# Refining a minibinder against a Bacillota histone deacetylase

The target was a protein from Bacillota annotated as a histone deacetylase, possibly just one domain of it. Its binding site consisted mostly of loops, along with a short stretch of helix. The binder was an 89-residue helical protein that faced this site with its first and third helices.

Target sequence: MEECVWYASYGSNLLKERFLCYITGGRPEGSLDTEPGCRDNSLPKDDRQILISHPLYFAKEAARWGDGGVAFIGGQSNNDQTLGRMYLITKDQFIDVVSQENRNIEVSLDLENVKSKRNHLFEESWYGNVVYLGDEEGYPIFTFTANWDEEVIDYKSPSKEYLGTIIRGLLQTYKMDEETLVNYLINKKGIDINYNQENLRELIQQCELSGRINNE

Starting binder: MESIKVLMWKVKKTFHRFDYAFEDEVFENKEDYPENDAILELLDEFKDEFLAYVRDFVKENGLSKEVYEELKEYADEQFDFLRELILNR

Predicted structure:
Amino acid sequence: MEECVWYASYGSNLLKERFLCYITGGRPEGSLDTEPGCRDNSLPKDDRQILISHPLYFAKEAARWGDGGVAFIGGQSNNDQTLGRMYLITKDQFIDVVSQENRNIEVSLDLENVKSKRNHLFEESWYGNVVYLGDEEGYPIFTFTANWDEEVIDYKSPSKEYLGTIIRGLLQTYKMDEETLVNYLINKKGIDINYNQENLRELIQQCELSGRINNE
Amino acid sequence: MESIKVLMWKVKKTFHRFDYAFEDEVFENKEDYPENDAILELLDEFKDEFLAYVRDFVKENGLSKEVYEELKEYADEQFDFLRELILNR
Repeated sequence: MEECVWYASYGSNLLKERFLCYITGGRPEGSLDTEPGCRDNSLPKDDRQILISHPLYFAKEAARWGDGGVAFIGGQSNNDQTLGRMYLITKDQFIDVVSQENRNIEVSLDLENVKSKRNHLFEESWYGNVVYLGDEEGYPIFTFTANWDEEVIDYKSPSKEYLGTIIRGLLQTYKMDEETLVNYLINKKGIDINYNQENLRELIQQCELSGRINNE
Repeated sequence: MESIKVLMWKVKKTFHRFDYAFEDEVFENKEDYPENDAILELLDEFKDEFLAYVRDFVKENGLSKEVYEELKEYADEQFDFLRELILNR
């Protein structure tokens, strides 16, 4: 399939190594599940930063052997800036990524319809709402988020492992300093339930050390 | 006819459906699974059922014994991992 889209991640798929498991198959870092990957397992053609004008929040509780909230964005744009990473992949790859994030159900999406609606709820799962974010270099940008409105959900802090994955992805993508990253995270809904500036700094420092030590 | 790569991919996606069904059974019916032995017995039943599905899928699509063995190895790896999770929780 030659037609491409940008898939924008704002959560654990900020870390490229983790995202690639959804392409080639395998067990994403920090996950207890394996993923089948995409039918087309060719690597993304490009990746780059994206600022997402939707509020980032943490909610729900990761099931199965773990706990803690996971990342969502609000379905409606606003003046918030959520730091993302987008990958240039085929349309079929995007559909297969959506399937994997929705318990591997069969997914059929009309992406032109998603563009016209800006939000398209296709499934009442946690990531059953596909969102159109705009275009870049002639390719549409899509992501996926909650089937619910943010205001009706209780926030939940992420686990240190899950947040650490996001932190490593942000450090990989943005080359930002510790204080900037603390200021970005501390104000996101769900974070201040279990985190403060001091323990966020500690977690970021752990992620920086892990990156240097575990690069093998 | 679909390629062997796509057919094998479909079997792997079906494994995830079995995995989610297994999880749902245990967590929605916790009173029926108070101990690891009961959970492991259920896991063995799901594995047997998945392997039966794999055998039927291979037969229905005219796939080779070598493809079946590769899919069985995949299944063994997945169910062994789930078994270790249960034993170590």

All structures and effects described here are unverified predictions from a structural model. Each round made its substitutions in the running best, initially the starting binder, and was compared with it.

## Round 1: Tyr20 to His, Gln78 to Asn

In helix 1, Tyr20 lay against the target's Arg103, while Gln78 in helix 3 hydrogen-bonded to the target's Thr34. With both substitutions, the complex was predicted to be more stable, and this became the running best.

His20 stayed against Arg103 and added a backbone hydrogen bond to it. Asn78 kept its bond and also nestled against Thr34. The smaller side chains may have allowed a closer fit, though neither was tested alone.

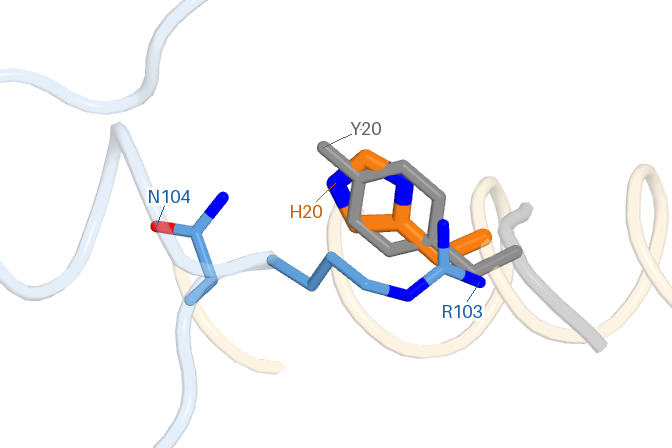
Tyr20 to His beside the target's Arg103 and Asn104, with the old side chain gray, the new one orange and target residues blue. Throughout, dashed lines are the polar contacts of just the one model drawn; the discussion ignores those that don't recur across predictions.

## Round 2: Glu23 to Trp, Asp24 to Phe, Leu85 to Met

Glu23 and Asp24 in helix 1 formed salt bridges with the target's Arg64 and Arg103, respectively, and Leu85 in helix 3 touched its Leu32. These substitutions hurt predicted binding badly and were dropped.

Met85 still reached Leu32, but neither aromatic ring found a lasting partner. Bulky hydrophobic groups probably suited this charged edge poorly.

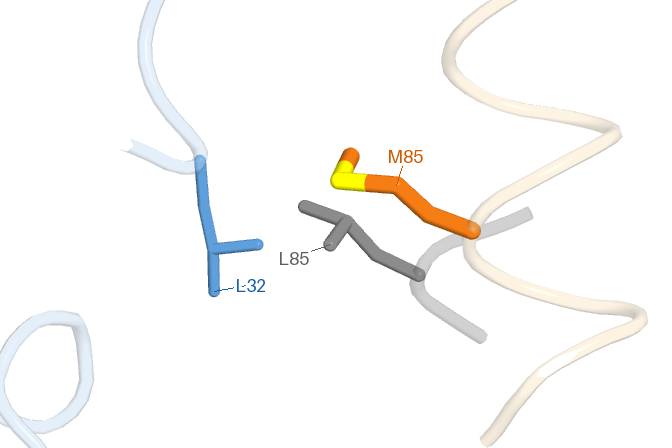
Leu85 to Met beside the target's Leu32.

## Round 3: Phe81 to Arg, Leu82 to Ile

In helix 3, Phe81 rested against the target's Arg27 and Leu32, and Leu82 grazed its Arg64. The modelled hold was about as tight afterward, so the running best stood.

Arg81 hydrogen-bonded to the Leu32 backbone and formed a salt bridge with the target's Asp33, but approached the like-charged Arg64. Ile82 remained marginal. Polar gains may have balanced the lost aromatic packing.

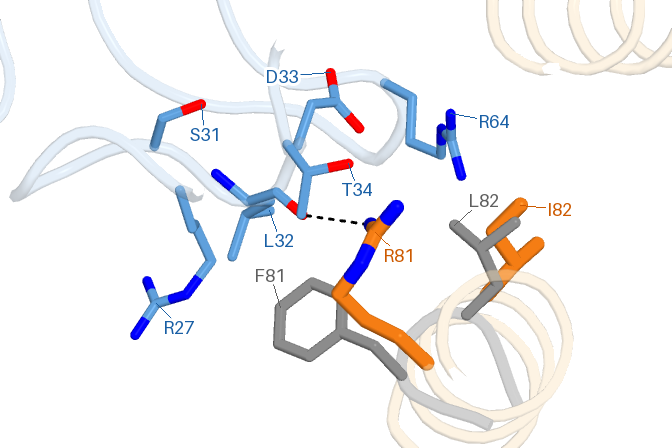
Phe81 to Arg and Leu82 to Ile near the target's Arg27, Leu32, Asp33 and Arg64.

## Round 4: Lys5 to Gln, Glu23 to Asp

Lys5, early in helix 1, hydrogen-bonded to the target's Asn41, and Glu23 paired with its Arg64. The substitutions left predicted affinity essentially unchanged and were not kept.

Gln5 bonded to the backbone of the target's Arg39 instead, and Asp23 preserved the salt bridge. Both apparently traded like for like.

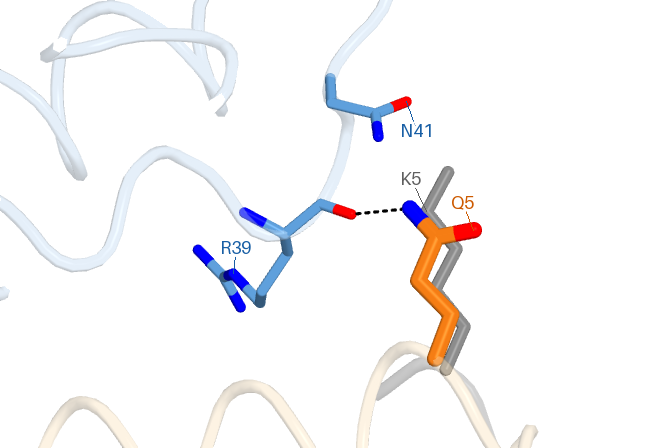
Lys5 to Gln near the target's Arg39 and Asn41.

## Round 5: Lys5 to Arg, Glu23 to Gln, Asp24 to Ser

Lys5 bonded to the target's Asn41, while Glu23 and Asp24 paired with its Arg64 and Arg103. The altered complex was computed to be about as stable, and the running best stayed.

Arg5 leaned on Asn41, Gln23 hydrogen-bonded to the target's Trp65, and Ser24 only brushed Arg64. Losing the salt bridges was tolerated with these polar replacements, suggesting that lost charge alone did not explain round 2.

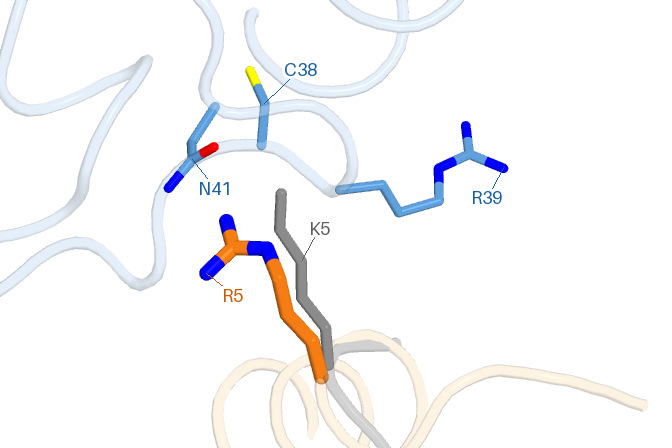
Lys5 to Arg near the target's Cys38, Arg39 and Asn41.

## Round 6: Lys5 to Arg, Asp19 to Gln, Phe27 to Ile

Along helix 1, Lys5 bonded to the target's Asn41, Asp19 paired with its Arg64, and Phe27 touched its Ala63. This set made little difference to predicted binding and was set aside.

Arg5 touched Asn41 and bonded to the target's Arg39 backbone. Gln19 exchanged the salt bridge for a hydrogen bond to the target's Asp33, and Ile27 lost contact. Gains and losses may have cancelled.

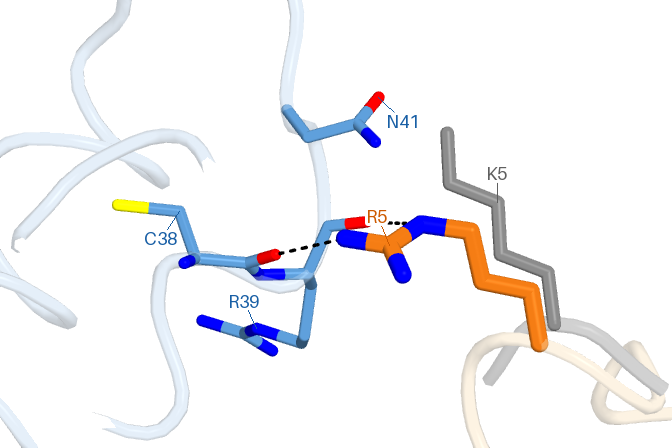
Lys5 to Arg with the target's Cys38, Arg39 and Asn41.

## Round 7: Trp9 to Phe, Tyr74 to Leu, Leu82 to Lys

Trp9 in helix 1 hydrogen-bonded to the target's Gly37 backbone and lay against its Cys38, Arg39 and Asp96. In helix 3, Tyr74 skimmed the target's Thr34 and Pro36, and Leu82 its Arg64. The predicted hold became far looser, and the variant was discarded.

The binder could not be placed reliably. Trp9 was the likeliest loss, since phenylalanine is smaller and lacks the indole NH donor, but the other substitutions could have contributed.

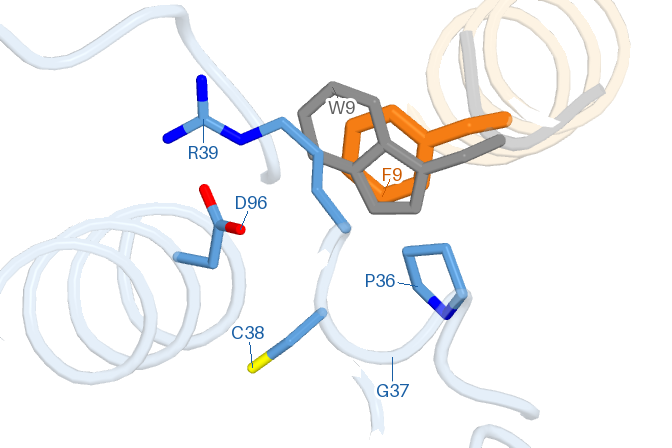
Trp9 to Phe near the target's Pro36, Gly37, Cys38, Arg39 and Asp96.

## Round 8: His20 to Trp, Phe81 to Gln

His20 touched and hydrogen-bonded to the target's Arg103, and Phe81 covered its Arg27 and Leu32. The pair lowered predicted affinity and was not retained.

Trp20 still touched Arg103, without the backbone bond. Gln81 hydrogen-bonded to Arg27 but left Leu32. Because the His20 bond also vanished in neutral rounds, losing Leu32 seemed the better explanation.

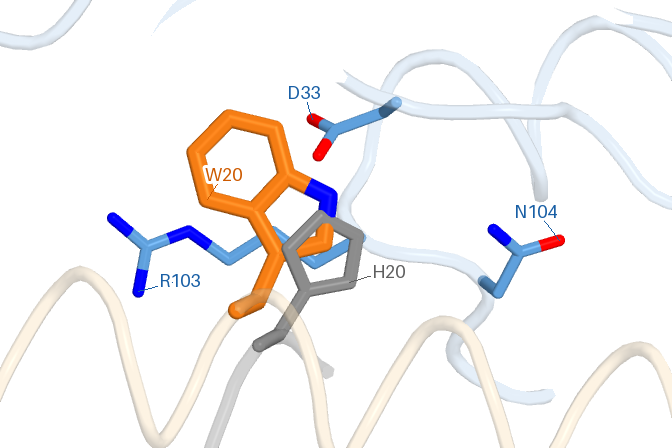
His20 to Trp near the target's Asp33, Arg103 and Asn104.

## Round 9: Arg17 to Lys, Tyr74 to Leu, Phe81 to Ile

Arg17 in helix 1 lay along the target's Asn104 and bonded to its backbone. Tyr74 skimmed the target's Thr34 and Pro36, and Phe81 met its Arg27 and Leu32. The resulting complex was predicted to be less stable, leaving the running best in place.

Lys17 scarcely reached Asn104, Leu74 lost contact, and Ile81 kept only Arg27. The binder's Trp9 also slipped from the target's Cys38 and Asp96. Several small losses probably added up.

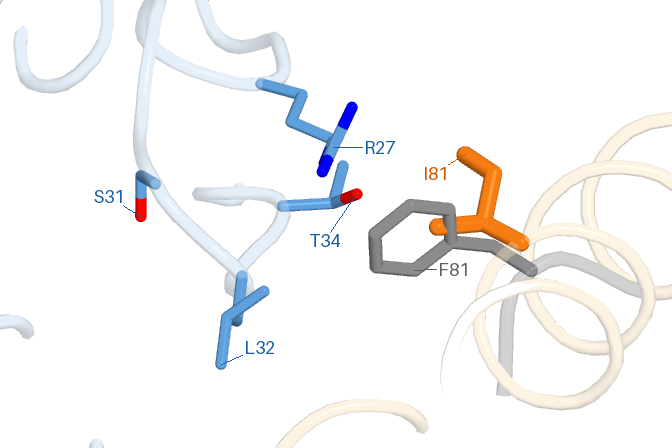
Phe81 to Ile near the target's Arg27 and Leu32.

## Round 10: Lys13 to Glu, Arg17 to Trp

Lys13, in the middle of helix 1, lay against the target's Pro36 and hydrogen-bonded to its Ser99 and Asn104. Arg17 also held Asn104. Replacing both severely harmed predicted binding, and neither substitution was kept.

Glu13 merely touched Asn104, and Trp17 hardly did. A carboxylate cannot donate hydrogen bonds as lysine's amine does, which probably mattered here.

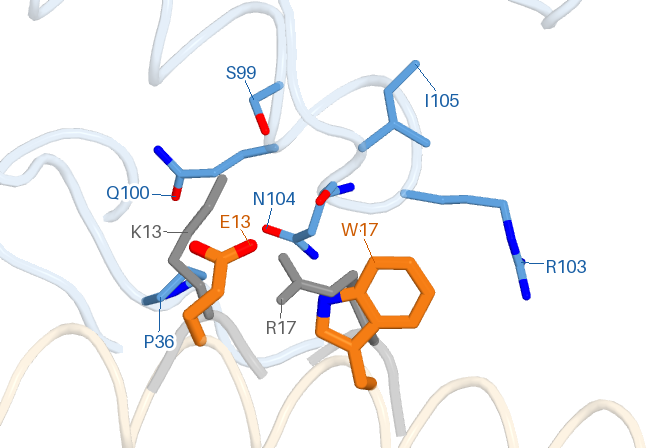
Lys13 to Glu and Arg17 to Trp near the target's Pro36, Ser99 and Asn104.

## Round 11: Lys13 to Leu, Asp24 to Ile

Lys13 bonded to the target's Ser99 and Asn104, and Asp24 paired with its Arg103. The computed hold turned much looser, so the running best remained.

Leu13 touched the target's Pro36 and Asn104 but made no hydrogen bonds, and Ile24 found no partner. Packing alone seemed a poor replacement for the amine, although a hydrophobic residue at 24 may have shared the blame.

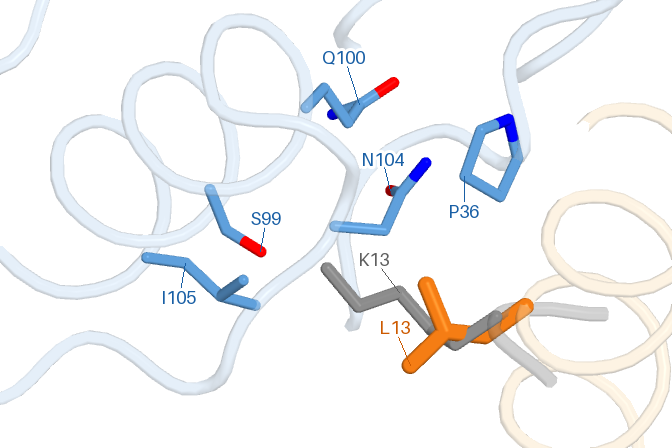
Lys13 to Leu near the target's Pro36, Ser99 and Asn104.

## Round 12: Lys13 to Gly, His16 to Asn, Phe81 to Met

Lys13 bonded to the target's Ser99 and Asn104. His16, a helical turn away, bonded to the target's Thr34 backbone and touched its Glu35, Pro36 and Asn104. Phe81 met the target's Arg27 and Leu32. Predicted affinity fell sharply, and the set was rejected.

No dependable binding arrangement emerged, so contacts could not explain the result. Glycine removes the side chain and tends to destabilize helices, making position 13 a plausible cause.

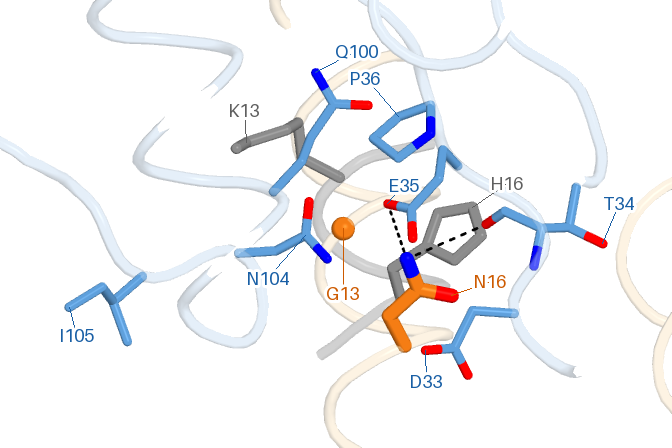
His16 to Asn and Lys13 to Gly near the target's Thr34, Pro36 and Asn104.

## Round 13: Lys5 to Arg, Phe18 to Met, Glu23 to Asp

Lys5 bonded to the target's Asn41, Phe18 in helix 1 had no consistent target contact, and Glu23 paired with the target's Arg64. Together the substitutions gave a complex predicted to be more stable, which became the running best.

Arg5 bonded to the backbone of the target's Cys38 and Arg39 and lay against its Arg39 and Asn41. Asp23 kept the salt bridge, and Met18 stayed out of contact. Arginine's broad guanidinium group may have suited the loop's carbonyls, but Arg5 and Asp23 had each appeared in neutral rounds, so the credit belonged to the combination.

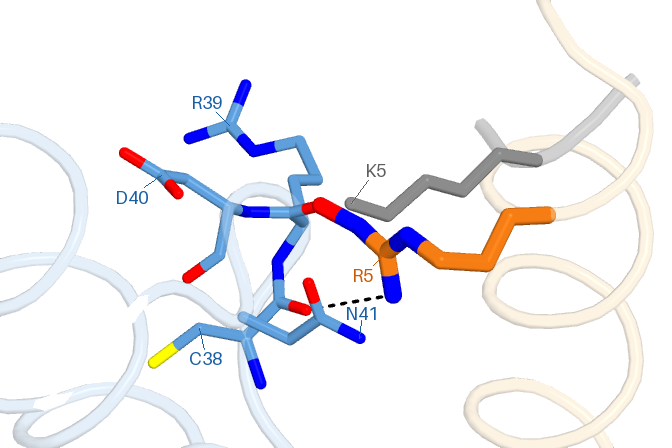
Lys5 to Arg alongside the target's Cys38, Arg39 and Asn41.

## Round 14: Lys13 to Phe, Leu85 to Phe

Lys13 touched the target's Pro36 and bonded to its Ser99 and Asn104, while Leu85 met its Leu32. The pair hurt predicted binding and was dropped.

Phe85 kept Leu32, but Phe13 only rested against Asn104, and the binder's Arg17 lost its bond there. Again, the missing hydrogen bonds from position 13 were the likely cost.

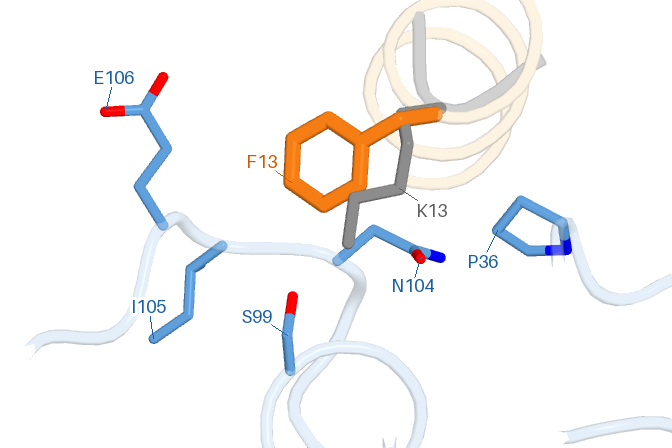
Lys13 to Phe near the target's Pro36, Ser99 and Asn104.

## Round 15: His16 to Met, Glu28 to Asp

In the running best, His16 touched the target's Thr34 and Pro36, while Glu28 in helix 1 had no lasting partner. The modelled hold grew tighter, and both substitutions were carried forward.

Met16 kept those contacts and extended to the target's Asp33 and Asn104, while Asp28 remained out of contact. Flexible methionine probably filled the space between the loops better, though it was not tested alone.

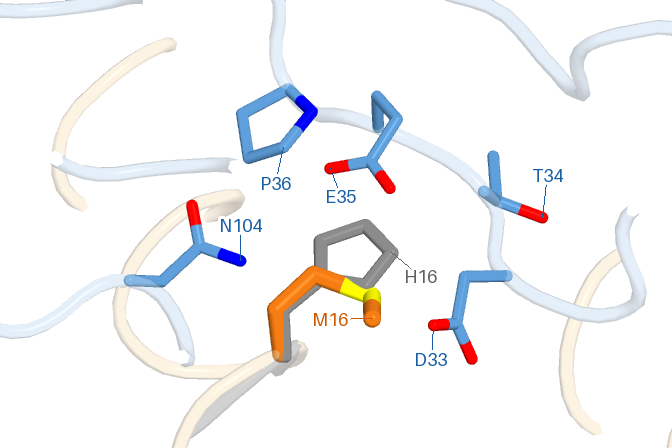
His16 to Met near the target's Asp33, Thr34, Pro36 and Asn104.

## Round 16: Arg5 to Gln, Arg17 to Thr, Leu85 to Tyr

Arg5 bonded to the target's Cys38 and Arg39 backbone, Arg17 held its Asn104, and Leu85 touched its Leu32. Predicted affinity stayed about level, and the running best was kept.

Gln5 retained only the Arg39 bond, and Thr17 just grazed Asn104. Tyr85 reached the target's Trp65 as well as Leu32, perhaps offsetting those losses.

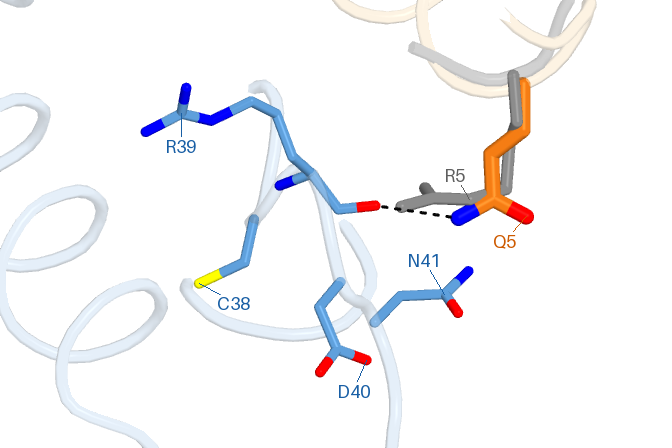
Arg5 to Gln near the target's Cys38, Arg39 and Asn41.

## The resulting design

The best design came from round 15, and was predicted to bind far better than the start, with a confidently modelled interface. It carried Lys5 to Arg, His16 to Met, Phe18 to Met, Tyr20 to His, Glu23 to Asp, Glu28 to Asp and Gln78 to Asn.

Final binder: MESIRVLMWKVKKTFMRMDHAFDDEVFDNKEDYPENDAILELLDEFKDEFLAYVRDFVKENGLSKEVYEELKEYADENFDFLRELILNR

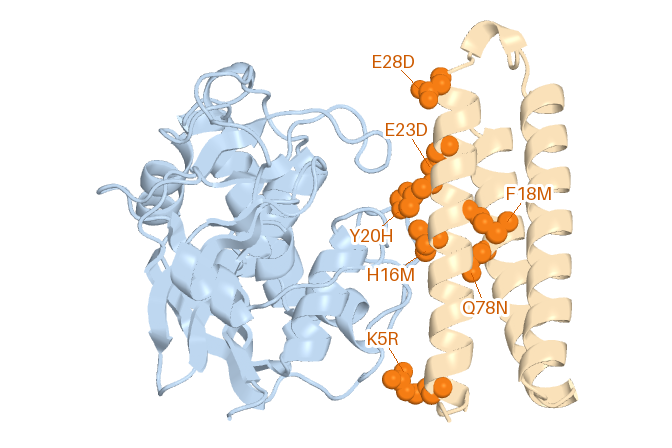
The final complex, with the target pale blue, the binder pale orange and side chains that differ from the start as orange spheres.

## What this target wants from a binder

The predictions favored a helix 1 anchored by Trp9 and Lys13, with the indole bonding to the target's Gly37 and the amine to its Ser99 and Asn104. Every variant replacing either fared worse, though always alongside other substitutions. Around them, the favored combination had a hydrogen-bond donor such as arginine at 5, flexible methionine at 16 and compact histidine at 20. Positions 19, 23 and 24 took acidic or neutral polar side chains, facing the target's Arg64 and Arg103.

In helix 3, the predictions favored Asn78 against the target's Thr34, a side chain at 81 that reached its Leu32 (phenylalanine, or arginine through the backbone), and a nonpolar surface such as leucine at 85. They argued against shrinking Trp9, removing the amine at 13, losing Leu32 contact from 81, and placing bulky hydrophobic residues at 23 and 24.